Redesigning a nanobody against an Actinomycetes monooxygenase

The target was a monooxygenase from Actinomycetes: MSVEDTPDASEITFVNRFTVHAEPEEFERVFADTAAFMTRQPGFVQHTLVRHAVKPDSYVNIARWRSEADLQLAVRQPEFQAHAAVLRTVSTSEPNVYRPVQERVSGGDGPGGR

The starting nanobody, numbered sequentially along its chain, was: QVQLVETGGGLVQPGGSLRLSCAASGFTFDNSLMGWARQVPGKGLEWVSRILFESFIFYQDSVKGRFTISRDNAKSTVYLQMNSLKPEDTAVYYCAKLESWNDIENALWGQGTQVTVSS

Here is the predicted structure of the unmutated complex.
Amino acid sequence: MSVEDTPDASEITFVNRFTVHAEPEEFERVFADTAAFMTRQPGFVQHTLVRHAVKPDSYVNIARWRSEADLQLAVRQPEFQAHAAVLRTVSTSEPNVYRPVQERVSGGDGPGGR
Amino acid sequence: QVQLVETGGGLVQPGGSLRLSCAASGFTFDNSLMGWARQVPGKGLEWVSRILFESFIFYQDSVKGRFTISRDNAKSTVYLQMNSLKPEDTAVYYCAKLESWNDIENALWGQGTQVTVSS
Repeated sequence: MSVEDTPDASEITFVNRFTVHAEPEEFERVFADTAAFMTRQPGFVQHTLVRHAVKPDSYVNIARWRSEADLQLAVRQPEFQAHAAVLRTVSTSEPNVYRPVQERVSGGDGPGGR
Repeated sequence: QVQLVETGGGLVQPGGSLRLSCAASGFTFDNSLMGWARQVPGKGLEWVSRILFESFIFYQDSVKGRFTISRDNAKSTVYLQMNSLKPEDTAVYYCAKLESWNDIENALWGQGTQVTVSS
């Protein structure tokens, strides 16, 4: 049985659920501009924006950051605040912070896999 | 030992402005989820605005464009700037510390401050 170790104790998972009030394509464009800023910030690890399989106006962003402090520093910047203001014109969000407790990946060829 | 103390309420004419302040103590403020709710006469308690960190913000539809939530982490204080006030904004306004974004039942509340909008 392979169970991967707990991620770094300071790592957080930021989950933000969106209800979109504009065309999905406009929301996705506005979100992409915000994500471009966030992926450049210290402590950013990865994110995935998903759309609900049935509800076209329901999205979730799932992001990993090395620490809550790194996320805080990123989102206090005036540039992020400008992006967040634009997002609020096209959506309503429900953000929450989580700590990862388990993580698994399917088996593979090891690092770099083929 | 969480304490939330609201100030800044009062009587104002329609179209006027007020700024509410909520001084917080007894917890780590910087990463806390904070909000403002109001008790409108004859109605239940409703969320007005919520803020996580400085930048993740909710406003109820009836106040969008008129109210602005902000926080000053150095002063452990959250603010609600209320512009273009209307008689329907008359309520007791409560500062809240939330455990999660939508959890009104487990929120910790201040004593409230009265806002009255009347000609």

All structures and outcomes here were predicted by models, and none was tested experimentally.

In the first step, replacing D to S at position 30, E to Y at 54 and N to D at 102 greatly weakened predicted binding. Originally, the backbone of D30 in CDR1 hydrogen-bonded to target Q72, E54 in CDR2 grazed target R76 and Q81, and N102 in CDR3 hydrogen-bonded to target E94. The variant could not be placed reliably, so its contacts were unknown.

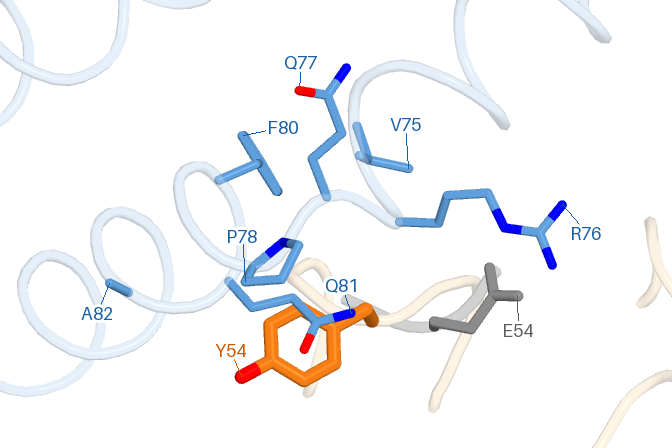
E to Y at 54, overlaid on the earlier pose near target R76 and Q81, with the old side chain gray, the new one orange and target residues blue. Here and below, any dashes link polar atoms that lie close in one sampled model; the description keeps to bonds found in a majority of the models.

The next step combined E to Y at position 54 with S to A at 55, which worsened modelled binding. S55 had rested against target V75 and F80, hydrogen-bonding to the V75 backbone. Alanine lacks the hydroxyl for that bond, while tyrosine removed a negative charge near target R76, but no dependable structure separated these effects.

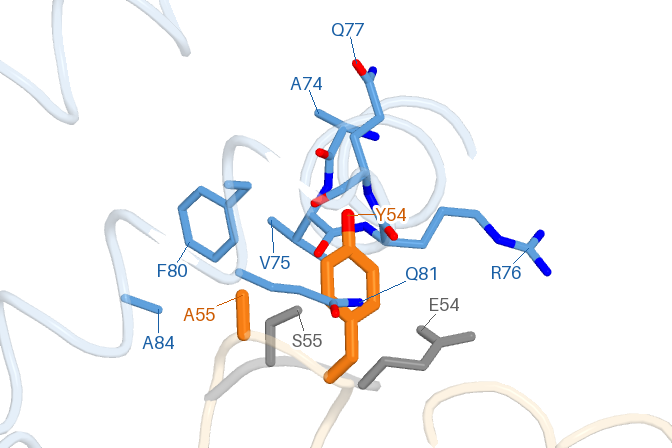
S to A at 55 and E to Y at 54, overlaid on the earlier pose near target V75, R76 and F80.

D to L at position 30 with E to T at 54 was predicted to strongly disfavor complex formation. The old contacts, with target Q72, R76 and Q81, were modest, and the new ones uncertain. Losing the attraction between binder E54 and target R76 may have contributed.

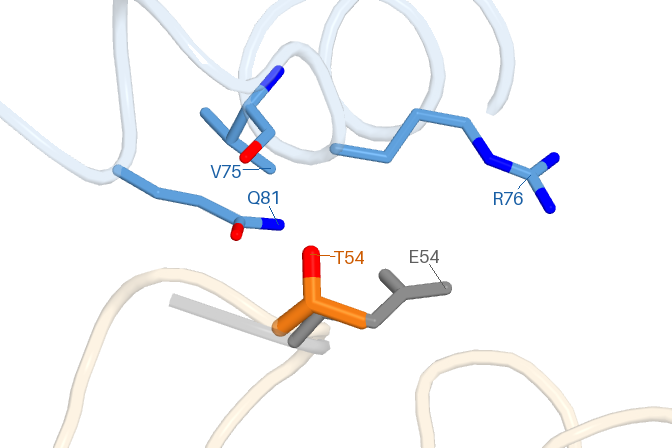
E to T at 54, overlaid on the earlier pose near target R76 and Q81.

D to H at position 30 and F to L at 56 weakened predicted binding, leaving no clear pose. F56 had sat among target F14, V75, F80 and P95, a hydrophobic patch that the smaller leucine perhaps filled less well.

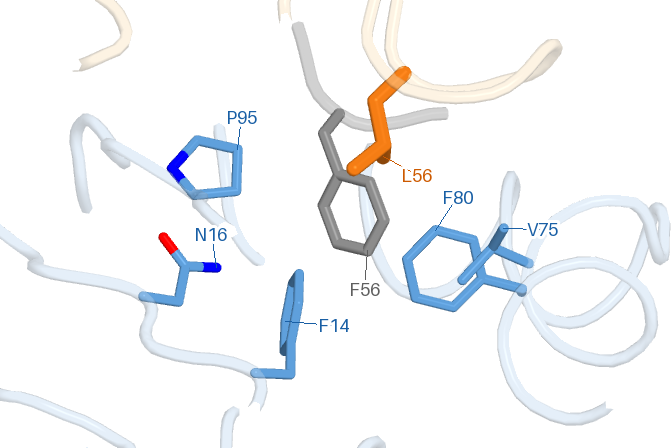
F to L at 56, with target F14, V75, F80 and P95.

Consider N to S at position 31 with E to K at 99, which worsened computed binding. N31 had lain against target E68, whereas E99 had no lasting contact. The variant's placement was uncertain, and the old contacts did not explain the loss.

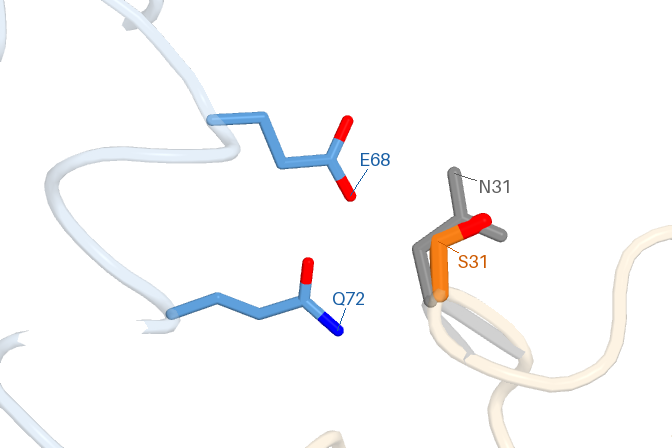
N to S at 31, overlaid on the earlier pose near target E68 and Q72.

F to Y at position 53, F to D at 56 and W to K at 101 heavily disfavored the modelled complex. F53 had contacted target E68, L71, Q72, V75 and V97. W101 had covered target E94 and P95 and hydrogen-bonded to S93 and N96 on the same strand. No trustworthy pose emerged, plausibly because nonpolar contact surfaces had become polar or charged.

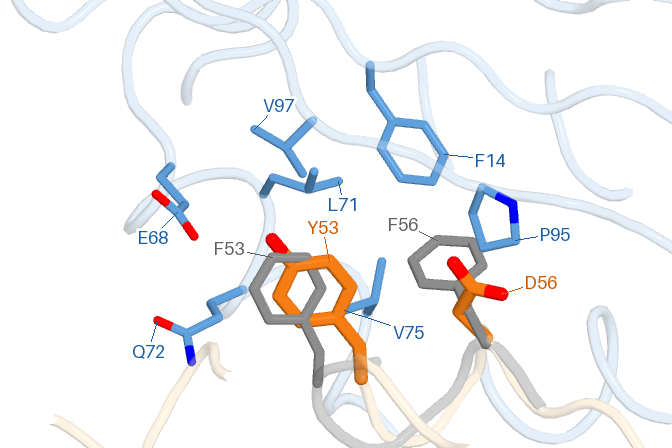
F to Y at 53 and F to D at 56, overlaid on the earlier pose near target F14, L71 and V75.

D to S at position 30, F to S at 53 and E to D at 54 weakened predicted binding. The new contacts were unresolved, but serine probably could not span the target surface from L71 to V97 as phenylalanine had. Aspartate kept the charge at 54 with a shorter reach.

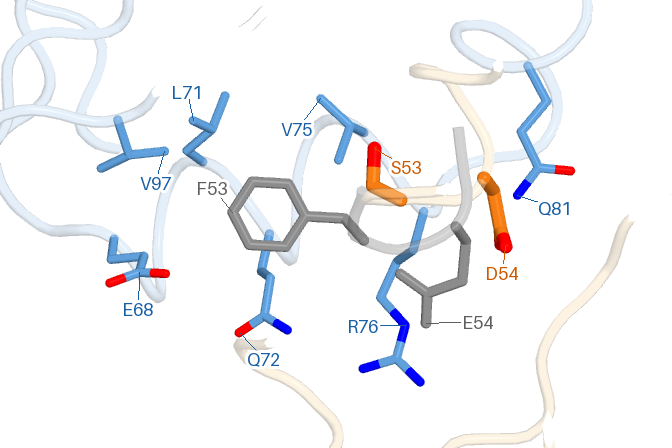
F to S at 53 and E to D at 54, overlaid on the earlier pose near target L71, V75 and R76.

Consider next S to T at position 55 and N to R at 102, which worsened modelled binding. Threonine's extra methyl may have crowded target V75 and F80. Arginine might have paired with target E94, formerly the partner of binder N102, but no reliable structure supported this.

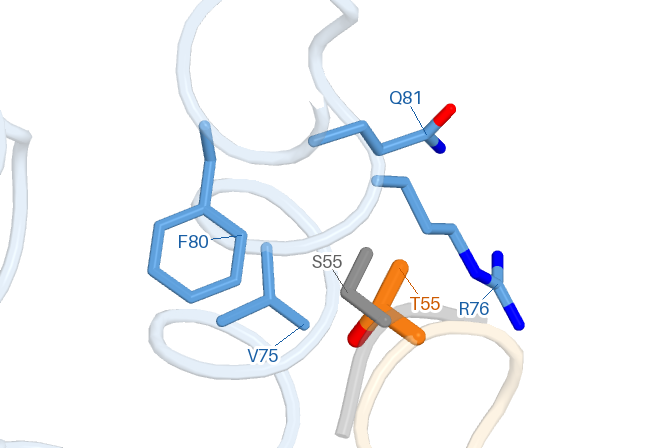
S to T at 55, with target V75 and F80.

N to S at position 31 with S to A at 55 was predicted to favor complex formation, and this variant displaced the starting design as the running best. S31 only brushed target E68 and Q72. A55 lost the hydrogen bond to target V75 but still nestled against V75 and F80 and kept its backbone bond to target R88. Binder D30 also lost its bond to target Q72. A small nonpolar side chain may have suited the surroundings of 55, although neither replacement was tested alone.

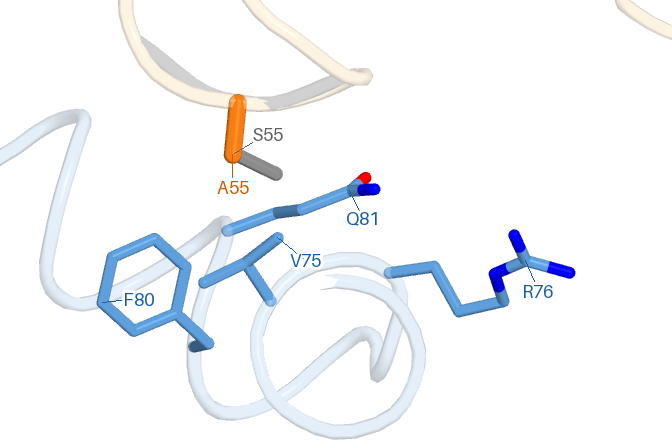
S to A at 55, with target V75 and F80.

S to D at position 31, I to E at 57 and W to R at 101 sharply weakened predicted binding and left the pose undetermined. I57 had leaned on target R88. Any attraction glutamate offered there was perhaps outweighed by placing an acid near target E68 and removing the tryptophan ring from target P95.

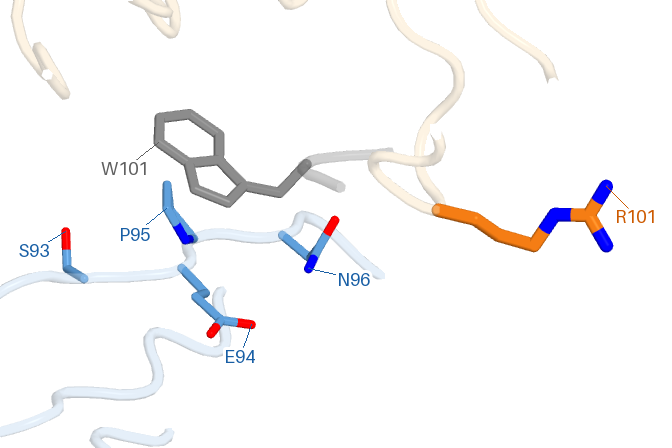
W to R at 101, overlaid on the earlier pose near target E94 and P95.

Take D to H at position 30 with F to T at 58, which worsened computed binding. H30 turned a light contact with target Q72 into a hydrogen bond, T58 touched target S93 as well as T92, and binder K64 gained a bond to T92. However, binder F53 lost contact with target V97, and W101 its bond to target S93. The new polar contacts may not have repaid the lost packing.

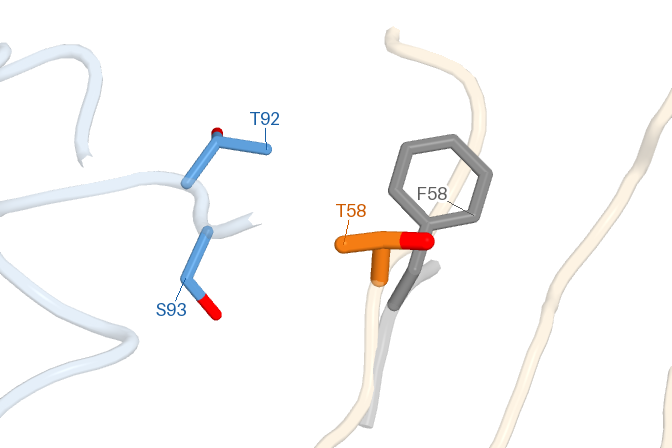
F to T at 58, with target T92 and S93.

D to S at position 30, L to A at 33 and N to D at 102 favored the modelled complex, and all three entered the running best. Position 30 still grazed target Q72, position 33 still had no stable contact, and binder S31 gained a hydrogen bond to target E68. D102 traded a hydrogen bond for a like charge beside target E94, so the contacts explained the gain only partly. Two of these replacements had appeared in the first step, casting suspicion on the tyrosine that accompanied them there.

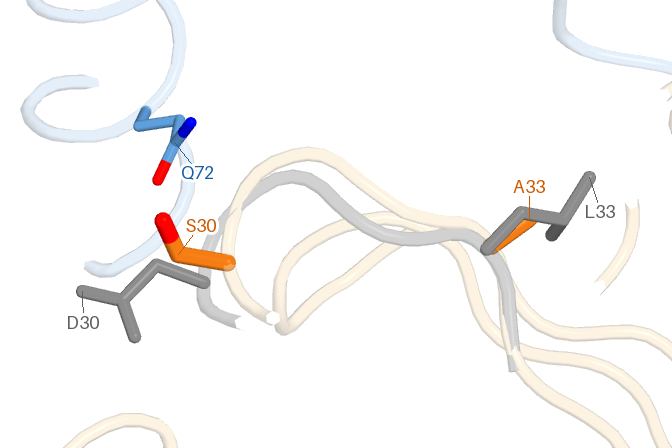
D to S at 30 and L to A at 33, with target Q72.

F to N at position 53 and W to D at 101 greatly weakened predicted binding, with no credible pose. The small polar side chains presumably could not replace the rings that had covered target L71, V97 and P95, and target E94 may have repelled the aspartate.

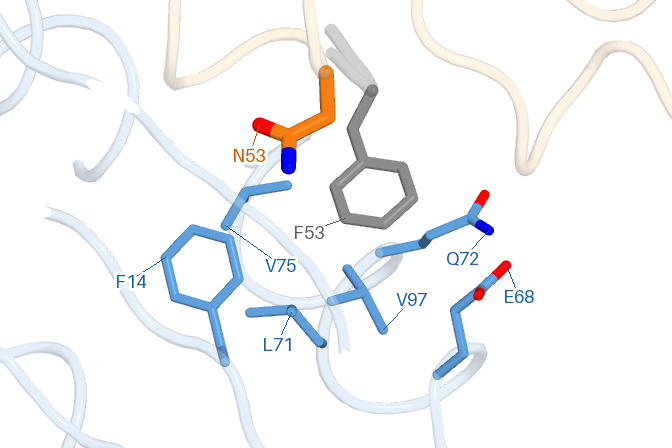
F to N at 53, overlaid on the earlier pose near target L71, Q72 and V97.

Consider F to Y at position 58 with E to K at 99, which improved modelled binding; both were carried forward. Y58 touched target T92 more lightly than phenylalanine had, K99 made no lasting contact, and binder W101 lost its bond to target S93. These contacts did not account for the gain. K99 had also been part of an earlier losing pair, so its effect may have depended on context.

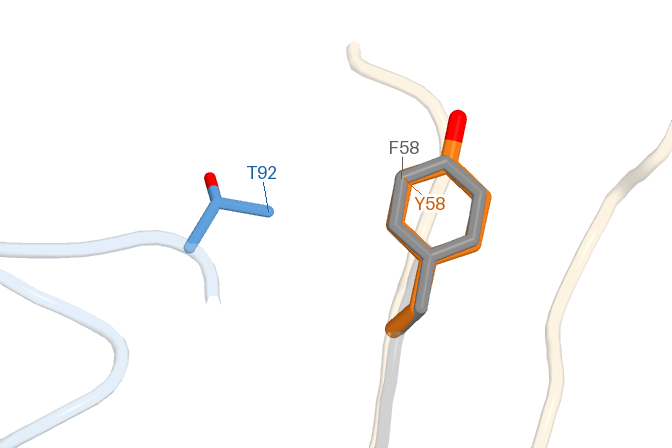
F to Y at 58, with target T92.

Y to F at position 58, a reversal, together with S to G at 100 was predicted to strongly disfavor complex formation. The old residues had only skimmed target T92 and N96, respectively, and the new ones could not be located with confidence. Glycine may have loosened CDR3 next to W101.

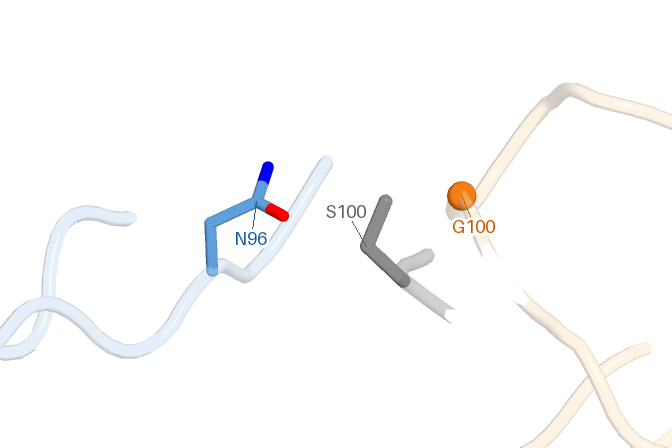
S to G at 100, overlaid on the earlier pose near target N96.

L to Y at position 52, F to W at 53 and F to Y at 56 severely weakened computed binding. L52 had rested on target P95, alongside the hydrophobic contacts of both phenylalanines. No convincing pose remained, suggesting that the patch could not take three larger, more polar side chains at once.

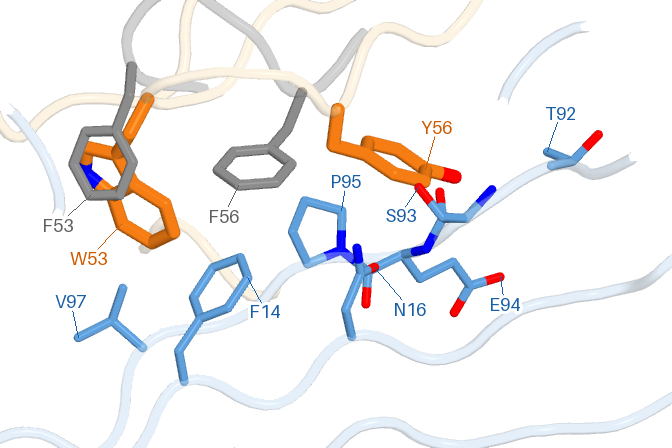
F to W at 53 and F to Y at 56, overlaid on the earlier pose near target F14, P95 and V97.

Take S to L at position 30 with A to E at 55, which made predicted binding much worse. S30 had hardly reached target Q72, whereas A55 sat directly against target V75 and F80. The new arrangement was uncertain, but a long, charged glutamate probably fitted poorly there.

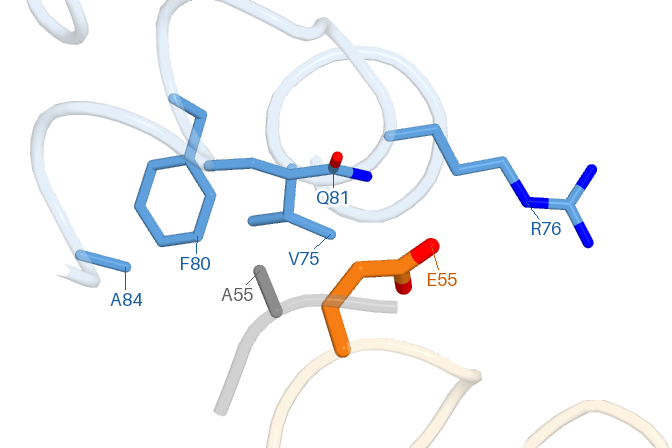
A to E at 55, with target V75, F80 and A84.

F to L at position 53, Y to N at 58 and D to L at 102 strongly disfavored the modelled complex, which had no settled pose. Removing the like charge near target E94 apparently did not offset the other changes, including the loss of the ring against target L71 and V97.

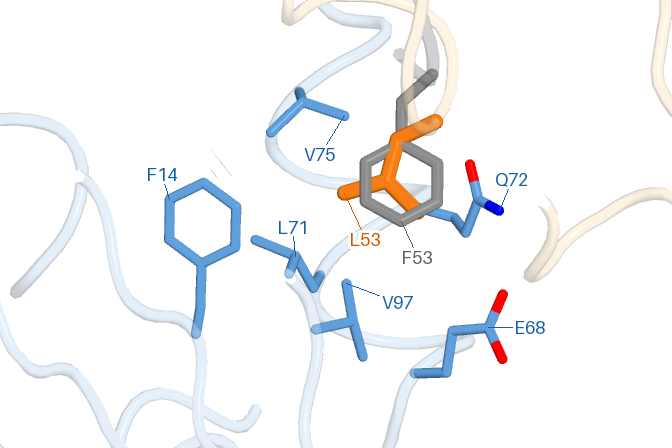
F to L at 53, with target L71, Q72 and V97.

The best design overall carried S30, S31, A33, A55, Y58, K99 and D102. It was predicted to bind far better than the start, with moderate confidence in its interface. Its sequence was: QVQLVETGGGLVQPGGSLRLSCAASGFTFSSSAMGWARQVPGKGLEWVSRILFEAFIYYQDSVKGRFTISRDNAKSTVYLQMNSLKPEDTAVYYCAKLKSWDDIENALWGQGTQVTVSS

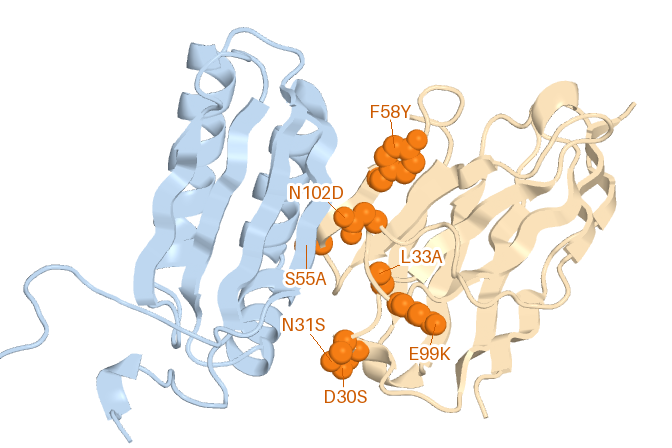
The final complex, with the target pale blue, the binder pale orange and side chains that differ from the start as orange spheres.

Against this target, the predictions favored a hydrophobic CDR2 supported by a tryptophan in CDR3. Binder F53 lay on target E68, L71, Q72 and V97, F56 on target F14, V75, F80 and P95, L52 on target P95, and W101 on target E94 and P95. Position 55 did best small, with alanine against target V75 and F80 and its backbone bonded to target R88, where binder I57 also rested. Among the polar contacts, binder S31 hydrogen-bonded to target E68, and E54 formed a salt bridge with target R76.

The predictions argued against replacing F53, F56, W101 or E54, adding bulk or charge at 55, and perhaps placing glycine at 100, although every such replacement came with others. They favored preserving the aromatic packing over simply adding hydrogen bonds.